Reshaping a minibinder for 5-formyltetrahydrofolate cyclo-ligase

The starting design is a 66-residue minibinder that lays its first helix across the strands and loops of a bacterial 5-formyltetrahydrofolate cyclo-ligase. The loop after that helix and part of the second helix extend the interface. All structures and binding outcomes here are computational predictions, not measurements.

Target sequence: MSMTKSKFREISLKKIRNSSKHNKLYKTSLMNKKLLKALKTKRNRKILFYYPLAFEVNILKILNYLRKRNEIYIPFMEGESFKMVPFRLPLKKKKFNIFEAGNTNRNINKIDIAIVPTVGVDGNLQRVGFGKGMYDRFFDKLKKRPYIIFTQLEFCYTKEHICDDYDVACDLLLTPSKTITKVIREKNRK

Starting binder: MKLTREEQIAQVILFKYSALSNEGITVKTFEEFKEEVFGDAEFSEEDEKLYKEEFEKVKKEKEKNQ

A model of the two together, with the target as the first chain:
């Protein structure tokens, strides 16, 4: 085995963090165009987005566009995992600090589309994150697997199959330079 | 439904801290936090002070509730 998941993560993180300091606005514009193309016709969907870190694709513009016709959720920390919370701008401090548990507890075991920030991707289109398995655990709790889109500011990919079986895979990988669709896998749904 | 500047900052810091936690990224200092969530962004001295104060509150609250 020529490269471990841990080594690939380390290399990919350095690459992404360095890349986020150069041409980020241009790369973000390209990614927003790709995301819009993939999502602009969606209506009445439950869509999981994320709140971006400095080295992640800033998807808030696309989030704001889609929230007009869709239900938008983002992850919020809870113990060793995260919980989805409705995203509204501007957010009220009370809802922000407390969680809207009553609303989210009854209706949030179903998500139609998930936009997931990703450090690296392997040959099976499986996610390499920061090694805590938060997204993997979250997706395991859902009744149905959503349509999953990975985003990267830089194409960090290995042809090798370095991920574990439980690591989540995407249906669509979006980076500034590449778009990869898992069309052939529709028969397998994996 | 308009938030004050302090409330807007608190909201941003809480969601950024949560985003780090969701990825399992641990930060010990505000400077580490700032690098991970804001990168090279520049802030006024007033805003940076408020960001730091709110970061410390969130960090202390999370450590207390472990």
């Amino acid at each position: 085995m020529s490269m471990t998941k841990s080594k690939f993560r380390e290399i990919s993180l350095k690459k992404i963090r360095n890349s986020s300091k150069h041409n980020k606005l241009y790369k973000t514009s390209l990614m927003n165009k790709k995301l819009l193309k993939a999502l602009k016709t969606k209506r009445n969907r439950k869509i999981l987005f994320y709140y971006p870190l400095a080295f992640e694709v800033n998807i808030l513009k696309i989030l704001n566009y889609l929230r007009k016709r869709n239900e938008i959720y983002i992850p919020f920390m809870e113990g060793e995992s995260f919980k989805m919370v409705p995203f509204r701008l501007p957010l009220k401090k009370k809802k922000f600090n407390i969680f809207e548990a009553g609303n989210t507890n009854r209706n949030i075991n179903k998500i139609d589309i998930a936009i997931v920030p990703t450090v690296g991707v392997d040959g099976n289109l499986q996610r390499v994150g920061f090694g805590k398995g938060m997204y993997d655990r979250f997706f395991d709790k859902l009744k149905k697997r959503p349509y999953i889109i990975f985003t990267q500011l830089e194409f960090c990919y290995t042809k090798e199959h370095i991920c574990d079986d439980y690591d989540v895979a995407c249906d669509l990988l979006l980076t500034p330079s590449k778009t990869i669709t898992k069309v052939i896998r529709e028969k397998n749904r994996k | 439904m308009k938030l004050t500047r302090e409330e807007q900052i608190a909201q941003v810091i809480l969601f950024k801290y949560s985003a780090l936690s969701n990825e399992g990224i641990t930060v010990k200092t505000f400077e580490e936090f700032k690098e991970e969530v804001f990168g090279d962004a520049e802030f006024s001295e007033e805003d940076e002070k408020l960001y730091k104060e709110e970061f410390e509150k969130v960090k202390k609250e999370k450590e207390k509730n472990q």

Each candidate makes substitutions in the working design, the best binder so far, and is compared with it.

What does Q11E+A19N do to the first helix? Q11 lies against target L91 and hydrogen-bonds to its backbone, while A19 rests on target L53. The candidate ranks far worse, with no reliable bound structure. Placing a charge and a polar amide beside leucines may be costly, though either could be responsible.

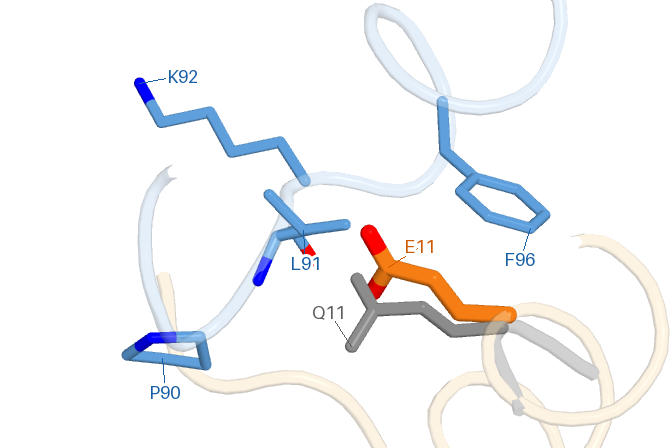
Q11E overlaid on the earlier pose near target P90, L91, K92 and F96, with the old side chain gray, the new one orange and target residues blue. Throughout, dashed lines are the polar contacts of just the one model drawn; the text goes by what most predictions agree on, which may be fewer bonds.

How does F15N+K16M+E36I fare? F15 touches target Y51, I74 and F76. K16 meets target Y51 and the P52 backbone, and E36, in the second helix, forms a salt bridge with target R17 and a backbone hydrogen bond with target A54. The calculation strongly disfavors the candidate and cannot place it with confidence. Giving up an aromatic contact and a charge pair together is a plausible cause.

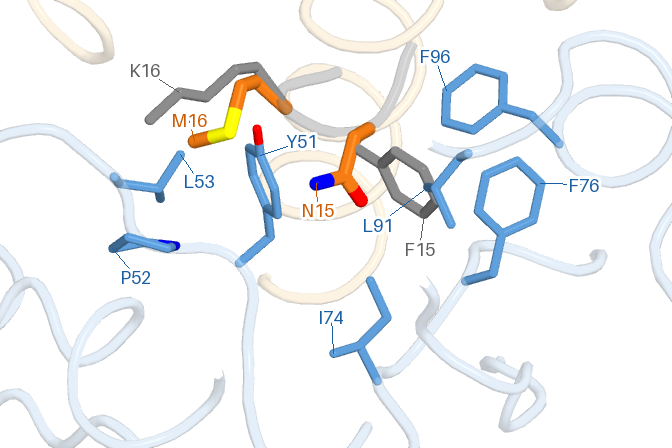
F15N and K16M overlaid on the earlier pose, with target Y51, P52, I74 and F76.

What about S18A+I25L? S18 sits against target F76 and M77, hydrogen-bonding to the M77 backbone, and the loop residue I25 leans on target F130. Predicted binding is about the same. A18 keeps F76 but loses the hydrogen bond, and L25 still meets F130, so serine's bond seems dispensable here.

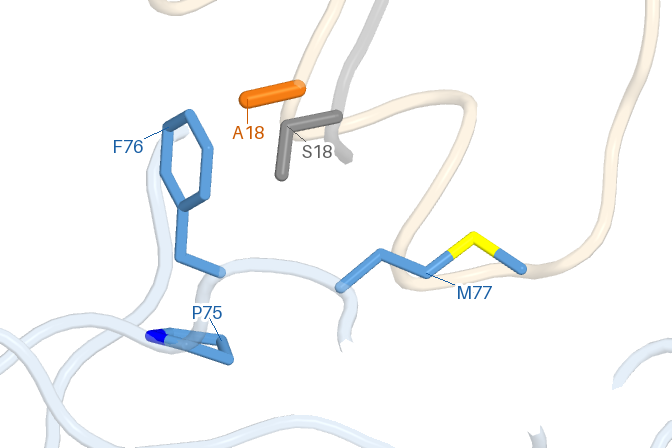
S18A beside target P75, F76 and M77.

Where does L20F+I25D lead? L20 and I25 make nonpolar contacts with target L53 and F130, respectively. This is a much poorer predicted binder, and its placement is uncertain. The larger ring may crowd L53, or aspartate may be a poor partner for F130.

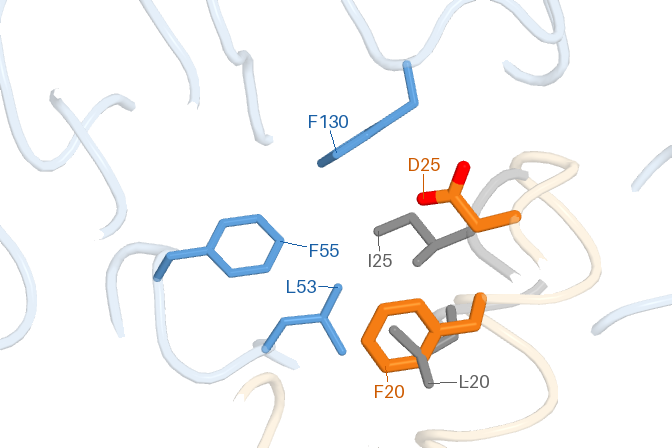
L20F and I25D overlaid on the earlier pose, with target L53, F55 and F130.

What happens with K16I+S21I? K16 contacts target Y51 and P52, and S21 touches target M77. Binding is predicted to weaken sharply, and no dependable pose emerges. Isoleucine cannot replace a lysine side chain's hydrogen bonding, and its branching near the backbone may suit neither helical site.

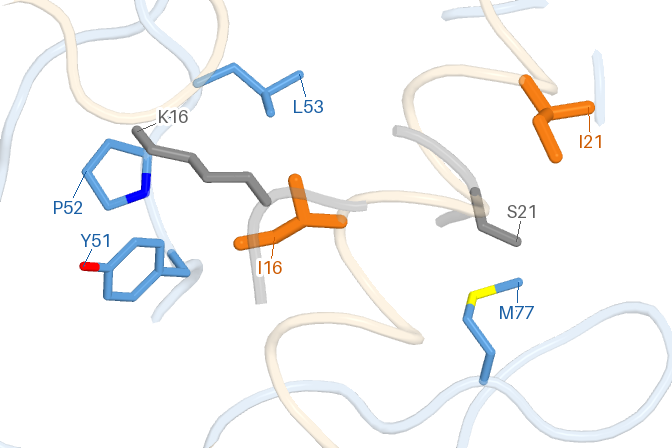
K16I and S21I with target Y51, P52, L53 and M77.

How does the interface take Q11T+E23W+D40A? Q11 bonds to target L91. The loop residue E23 pairs with target R127 and touches F130, but also lies near the like-charged target E56. D40 only grazes target K21. The candidate ranks worse. W23 spreads over target L53, F55, P117, V119 and F130 and bonds to E56, but the binder shifts, the salt bridge goes, and T11 loses its hold. The added surface apparently cannot repay those losses.

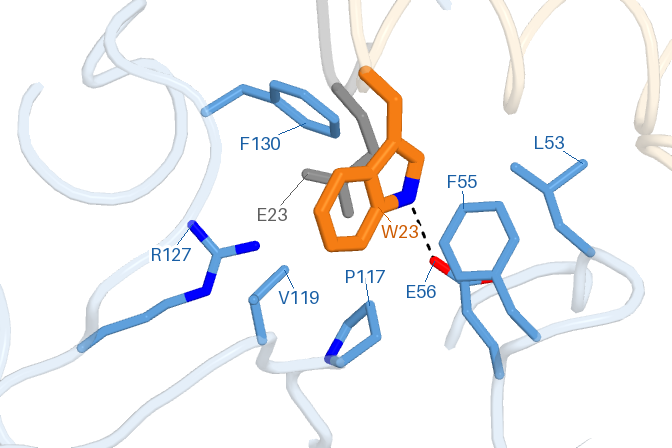
E23W among target L53, F55, E56, P117, V119, R127 and F130.

What comes of F15L+S18N? F15 contacts target Y51, I74 and F76, while S18 bonds to the backbone of target M77. The calculation favors this pair, and it becomes the working design. L15 lies against target Y51 and F87, and N18 bonds to the backbone of both P75 and M77. An amide is well suited to an exposed strand edge, though leucine may share the credit.

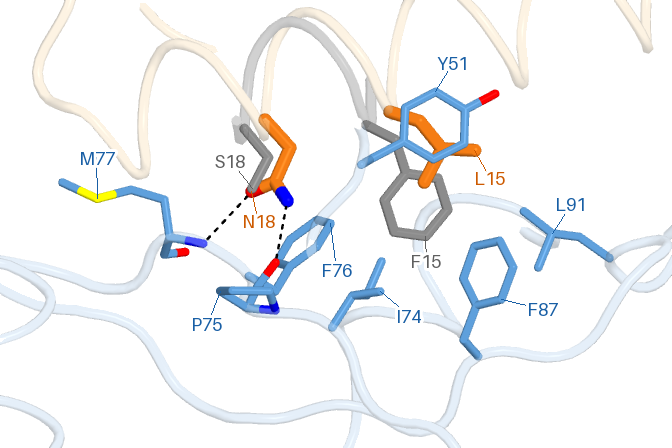
F15L and S18N with target Y51, I74, P75, F76, M77 and F87.

Does I25L+D40Q matter? I25 rests on target F130, and D40 is at the fringe of target K21. The ranking is essentially unchanged, so neither is kept. L25 preserves the F130 contact. Q40 settles against K21 while binder E35 loses its salt bridge to that lysine, possibly an even trade.

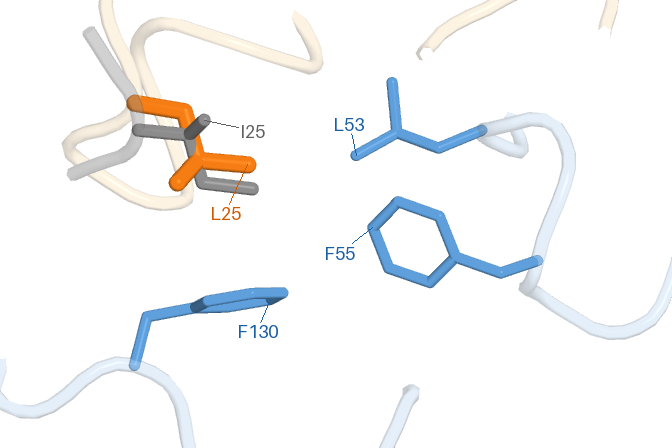
I25L near target L53, F55 and F130.

What does F38Y do alone? F38, in the second helix, just brushes target A54. The substitution is predicted to weaken binding. Y38 is equally peripheral, but binder V37 leaves target L53 and gains a backbone hydrogen bond to A54. The added hydroxyl may act indirectly, by disturbing how this helix sits.

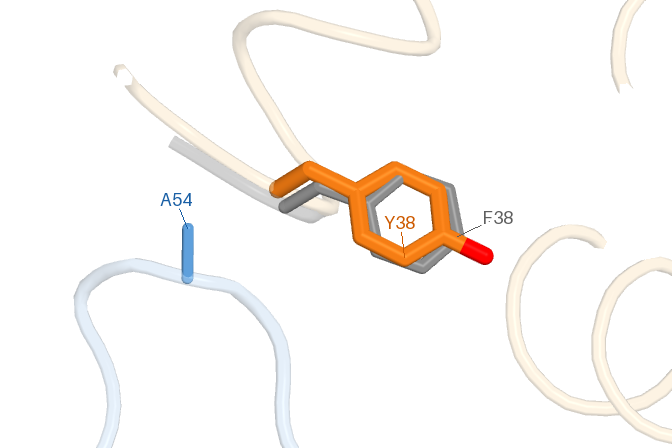
F38Y beside target A54.

And Q11N+E35H+F38T? Q11 bonds to target L91, E35 pairs with target K21, and F38 has little contact with the target. The result is a poorer predicted binder. N11 retains the bond and reaches target F96, but H35 gives up the salt bridge, and binder V37 again leaves target L53. Those second-helix losses offer a likely explanation.

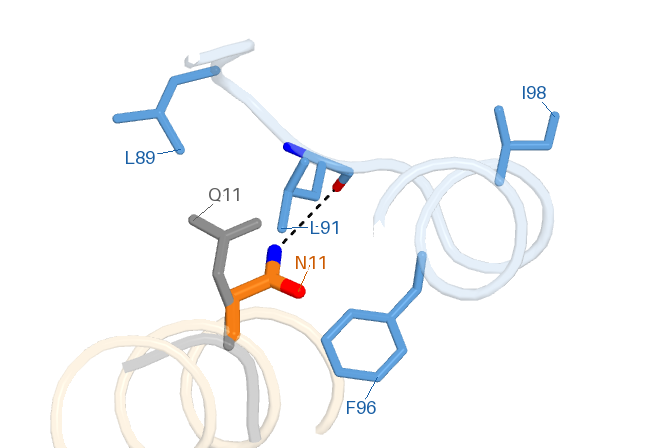
Q11N with target L89, L91, F96 and I98.

What follows from I25P+A41E? I25 touches target F130, whereas the loop residue A41 has no lasting target contact. This candidate ranks better, and both substitutions carry forward. P25 meets target F55 as well as F130, and E41 stays clear. Binder S21 gains a backbone hydrogen bond to target K132, while E23 bonds to the F130 backbone, reaches Y135 and escapes E56. Proline may hold the loop in a useful shape, although its effect is not isolated.

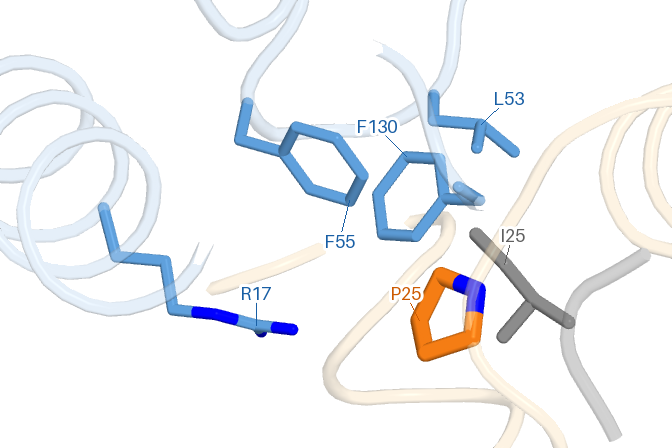
I25P with target R17, L53, F55 and F130.

How about L14H+S21L? L14 now lies on target F99, and the backbone of S21 bonds to target K132. The calculation finds little difference, and the working design stands. H14 hardly reaches F99, while L21 exchanges the bond for contact with target M77. Gains and losses may cancel.

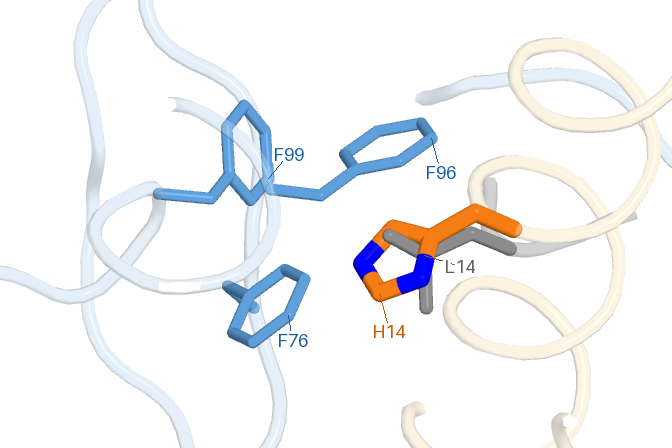
L14H near target F76, F96 and F99.

What is the effect of E7A+A19I+E23K? In the first helix, E7 pairs with target K93 and A19 touches target Y51. E23 pairs with target R127 and nestles against F130, M134 and Y135. Predicted binding is far weaker. The binder shifts, A7 loses contact, I19 adds target L53, and K23 pairs with target E56 instead. The new charge pair seems a poor replacement for the original salt bridges.

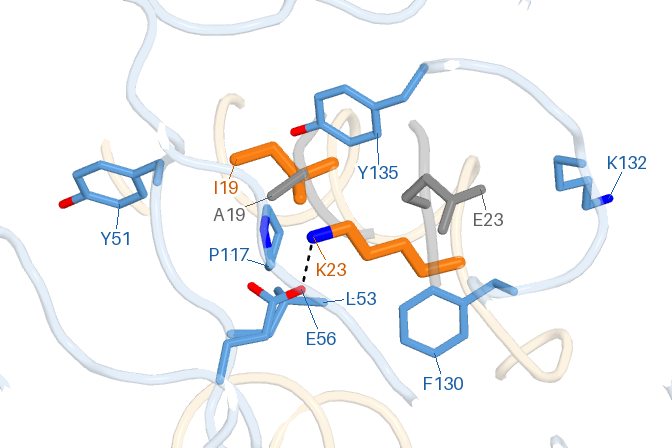
E23K and A19I with target Y51, L53, E56, F130 and Y135.

What does E23D+V37I change? E23 spans target R127, F130, M134 and Y135, and V37 rests on target L53. The calculation disfavors the pair. D23 keeps the salt bridge and F130 contacts but no longer reaches M134 or Y135, and binder S21 loses its bond to target K132. I37 only skims L53. Side-chain length may therefore matter alongside charge at position 23, though V37I could also contribute.

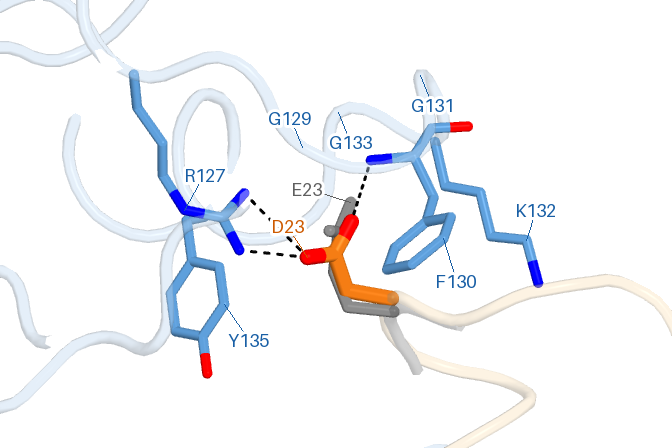
E23D with target R127, F130, K132 and Y135.

Where does L3M+L15R+L20Q land? L3, near the binder's N-terminus, has no persistent contact at this stage. L15 sits against target Y51 and F87, and L20 against target L53, with a backbone bond to K132. The candidate ranks far worse and yields no trustworthy pose. Putting charged and polar groups on these hydrophobic patches is the likeliest reason.

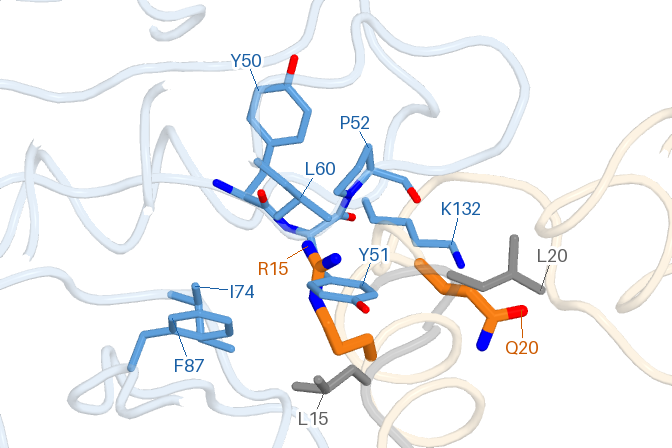
L15R and L20Q overlaid on the earlier pose, with target Y51, P52, I74, F87 and K132.

How does F38Y+K62Q compare? F38 lightly touches target A54, and K62, in the third helix, grazes target F76 and M77. It is a poorer predicted binder. Q62 contacts M77, but binder Q11 loses its bond to target L91 and V37 slips off target L53. That slip also accompanies F38Y alone, which casts suspicion on the tyrosine.

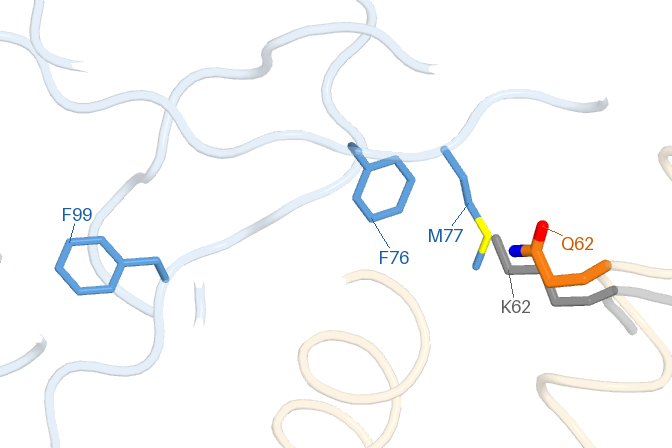
K62Q near target F76, M77 and F99.

What does N22F do at the end of the first helix? N22 hydrogen-bonds to the backbone of target P75 and M77 and touches M134. The substitution is predicted to strengthen binding and joins the working design. F22 gives up those bonds and fits among target P75, M77, F82, M134 and Y135. Filling this largely hydrophobic pocket probably outweighs them, perhaps because binder N18 already satisfies the same stretch of backbone.

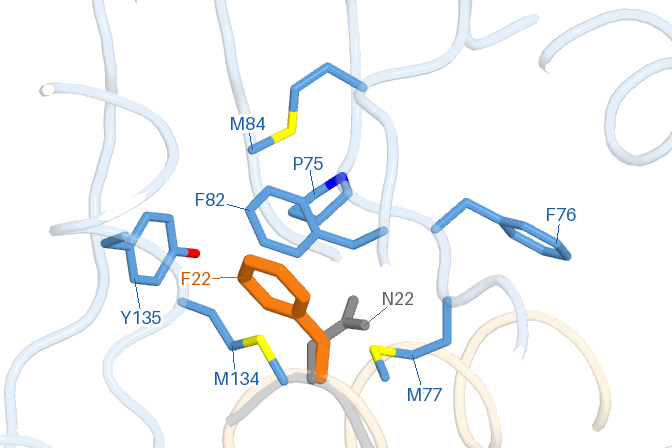
N22F among target P75, M77, F82, M134 and Y135.

What about I13V+V37A+E54N? Binder I13 and E54, in the first and third helices, make no stable target contact, and V37 now only skims target L53 and A54. The calculation favors the candidate, so all three are kept. A37 forms a backbone hydrogen bond with target A54, while V13 and N54 remain off the interface. A smaller side chain may let the helix approach, but that bond also appears in poorer candidates, so the contacts do not fully explain the gain.

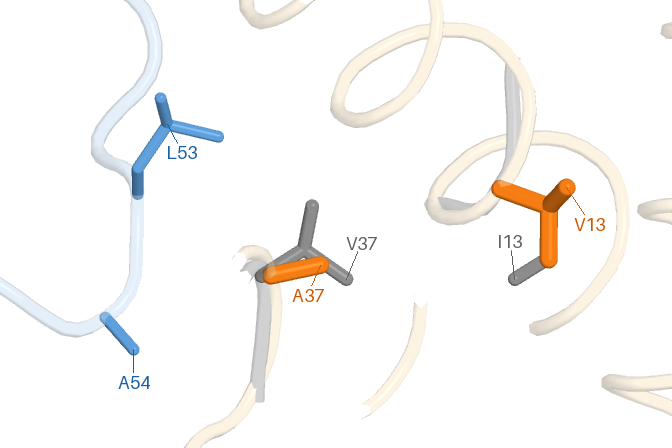
V37A and I13V, with target L53 and A54.

The best design overall carries I13V+F15L+S18N+N22F+I25P+V37A+A41E+E54N. It ranks far better than the start, and its interface is predicted with confidence.

Final binder: MKLTREEQIAQVVLLKYNALSFEGPTVKTFEEFKEEAFGDEEFSEEDEKLYKENFEKVKKEKEKNQ

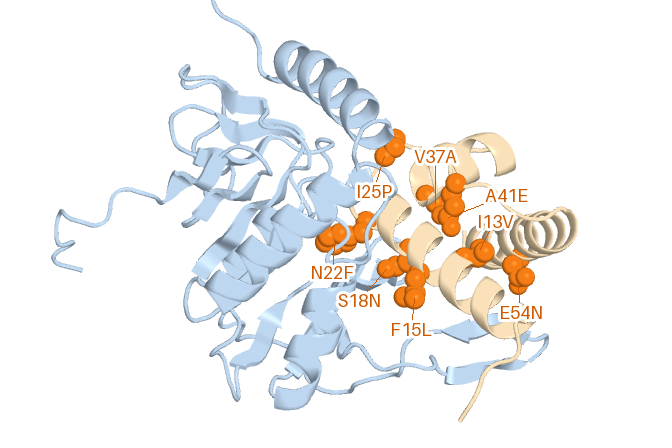
The whole final complex, with the target pale blue, the binder pale orange and side chains that differ from the start shown as orange spheres.

For this target, the predictions favor a first helix that presents nonpolar side chains: leucine at 15 against target Y51, alanine at 19 and leucine at 20 against target L53, and phenylalanine at 22 in the pocket by target F82, M134 and Y135. Phenylalanine at 22 is the only gain shown in isolation. Polar groups fit where they meet target backbone, with binder Q11 at L91, K16 at P52 and N18 at P75 and M77.

Beyond that helix, the favored design has glutamate at 23 reaching target R127 and Y135, proline at 25 on target F55 and F130, and a small residue at 37. Binder E7 pairs with target K93, E36 with target R17, and E35 and D40 with target K21.

The calculations argue against tyrosine at 38 and, with less certainty because the substitutions come in groups, against polar or charged residues at 15, 19 and 20, aspartate at 25, and replacing Q11, K16 or E23. Extra contact surface is not favored when it comes with a shifted binder and lost salt bridges.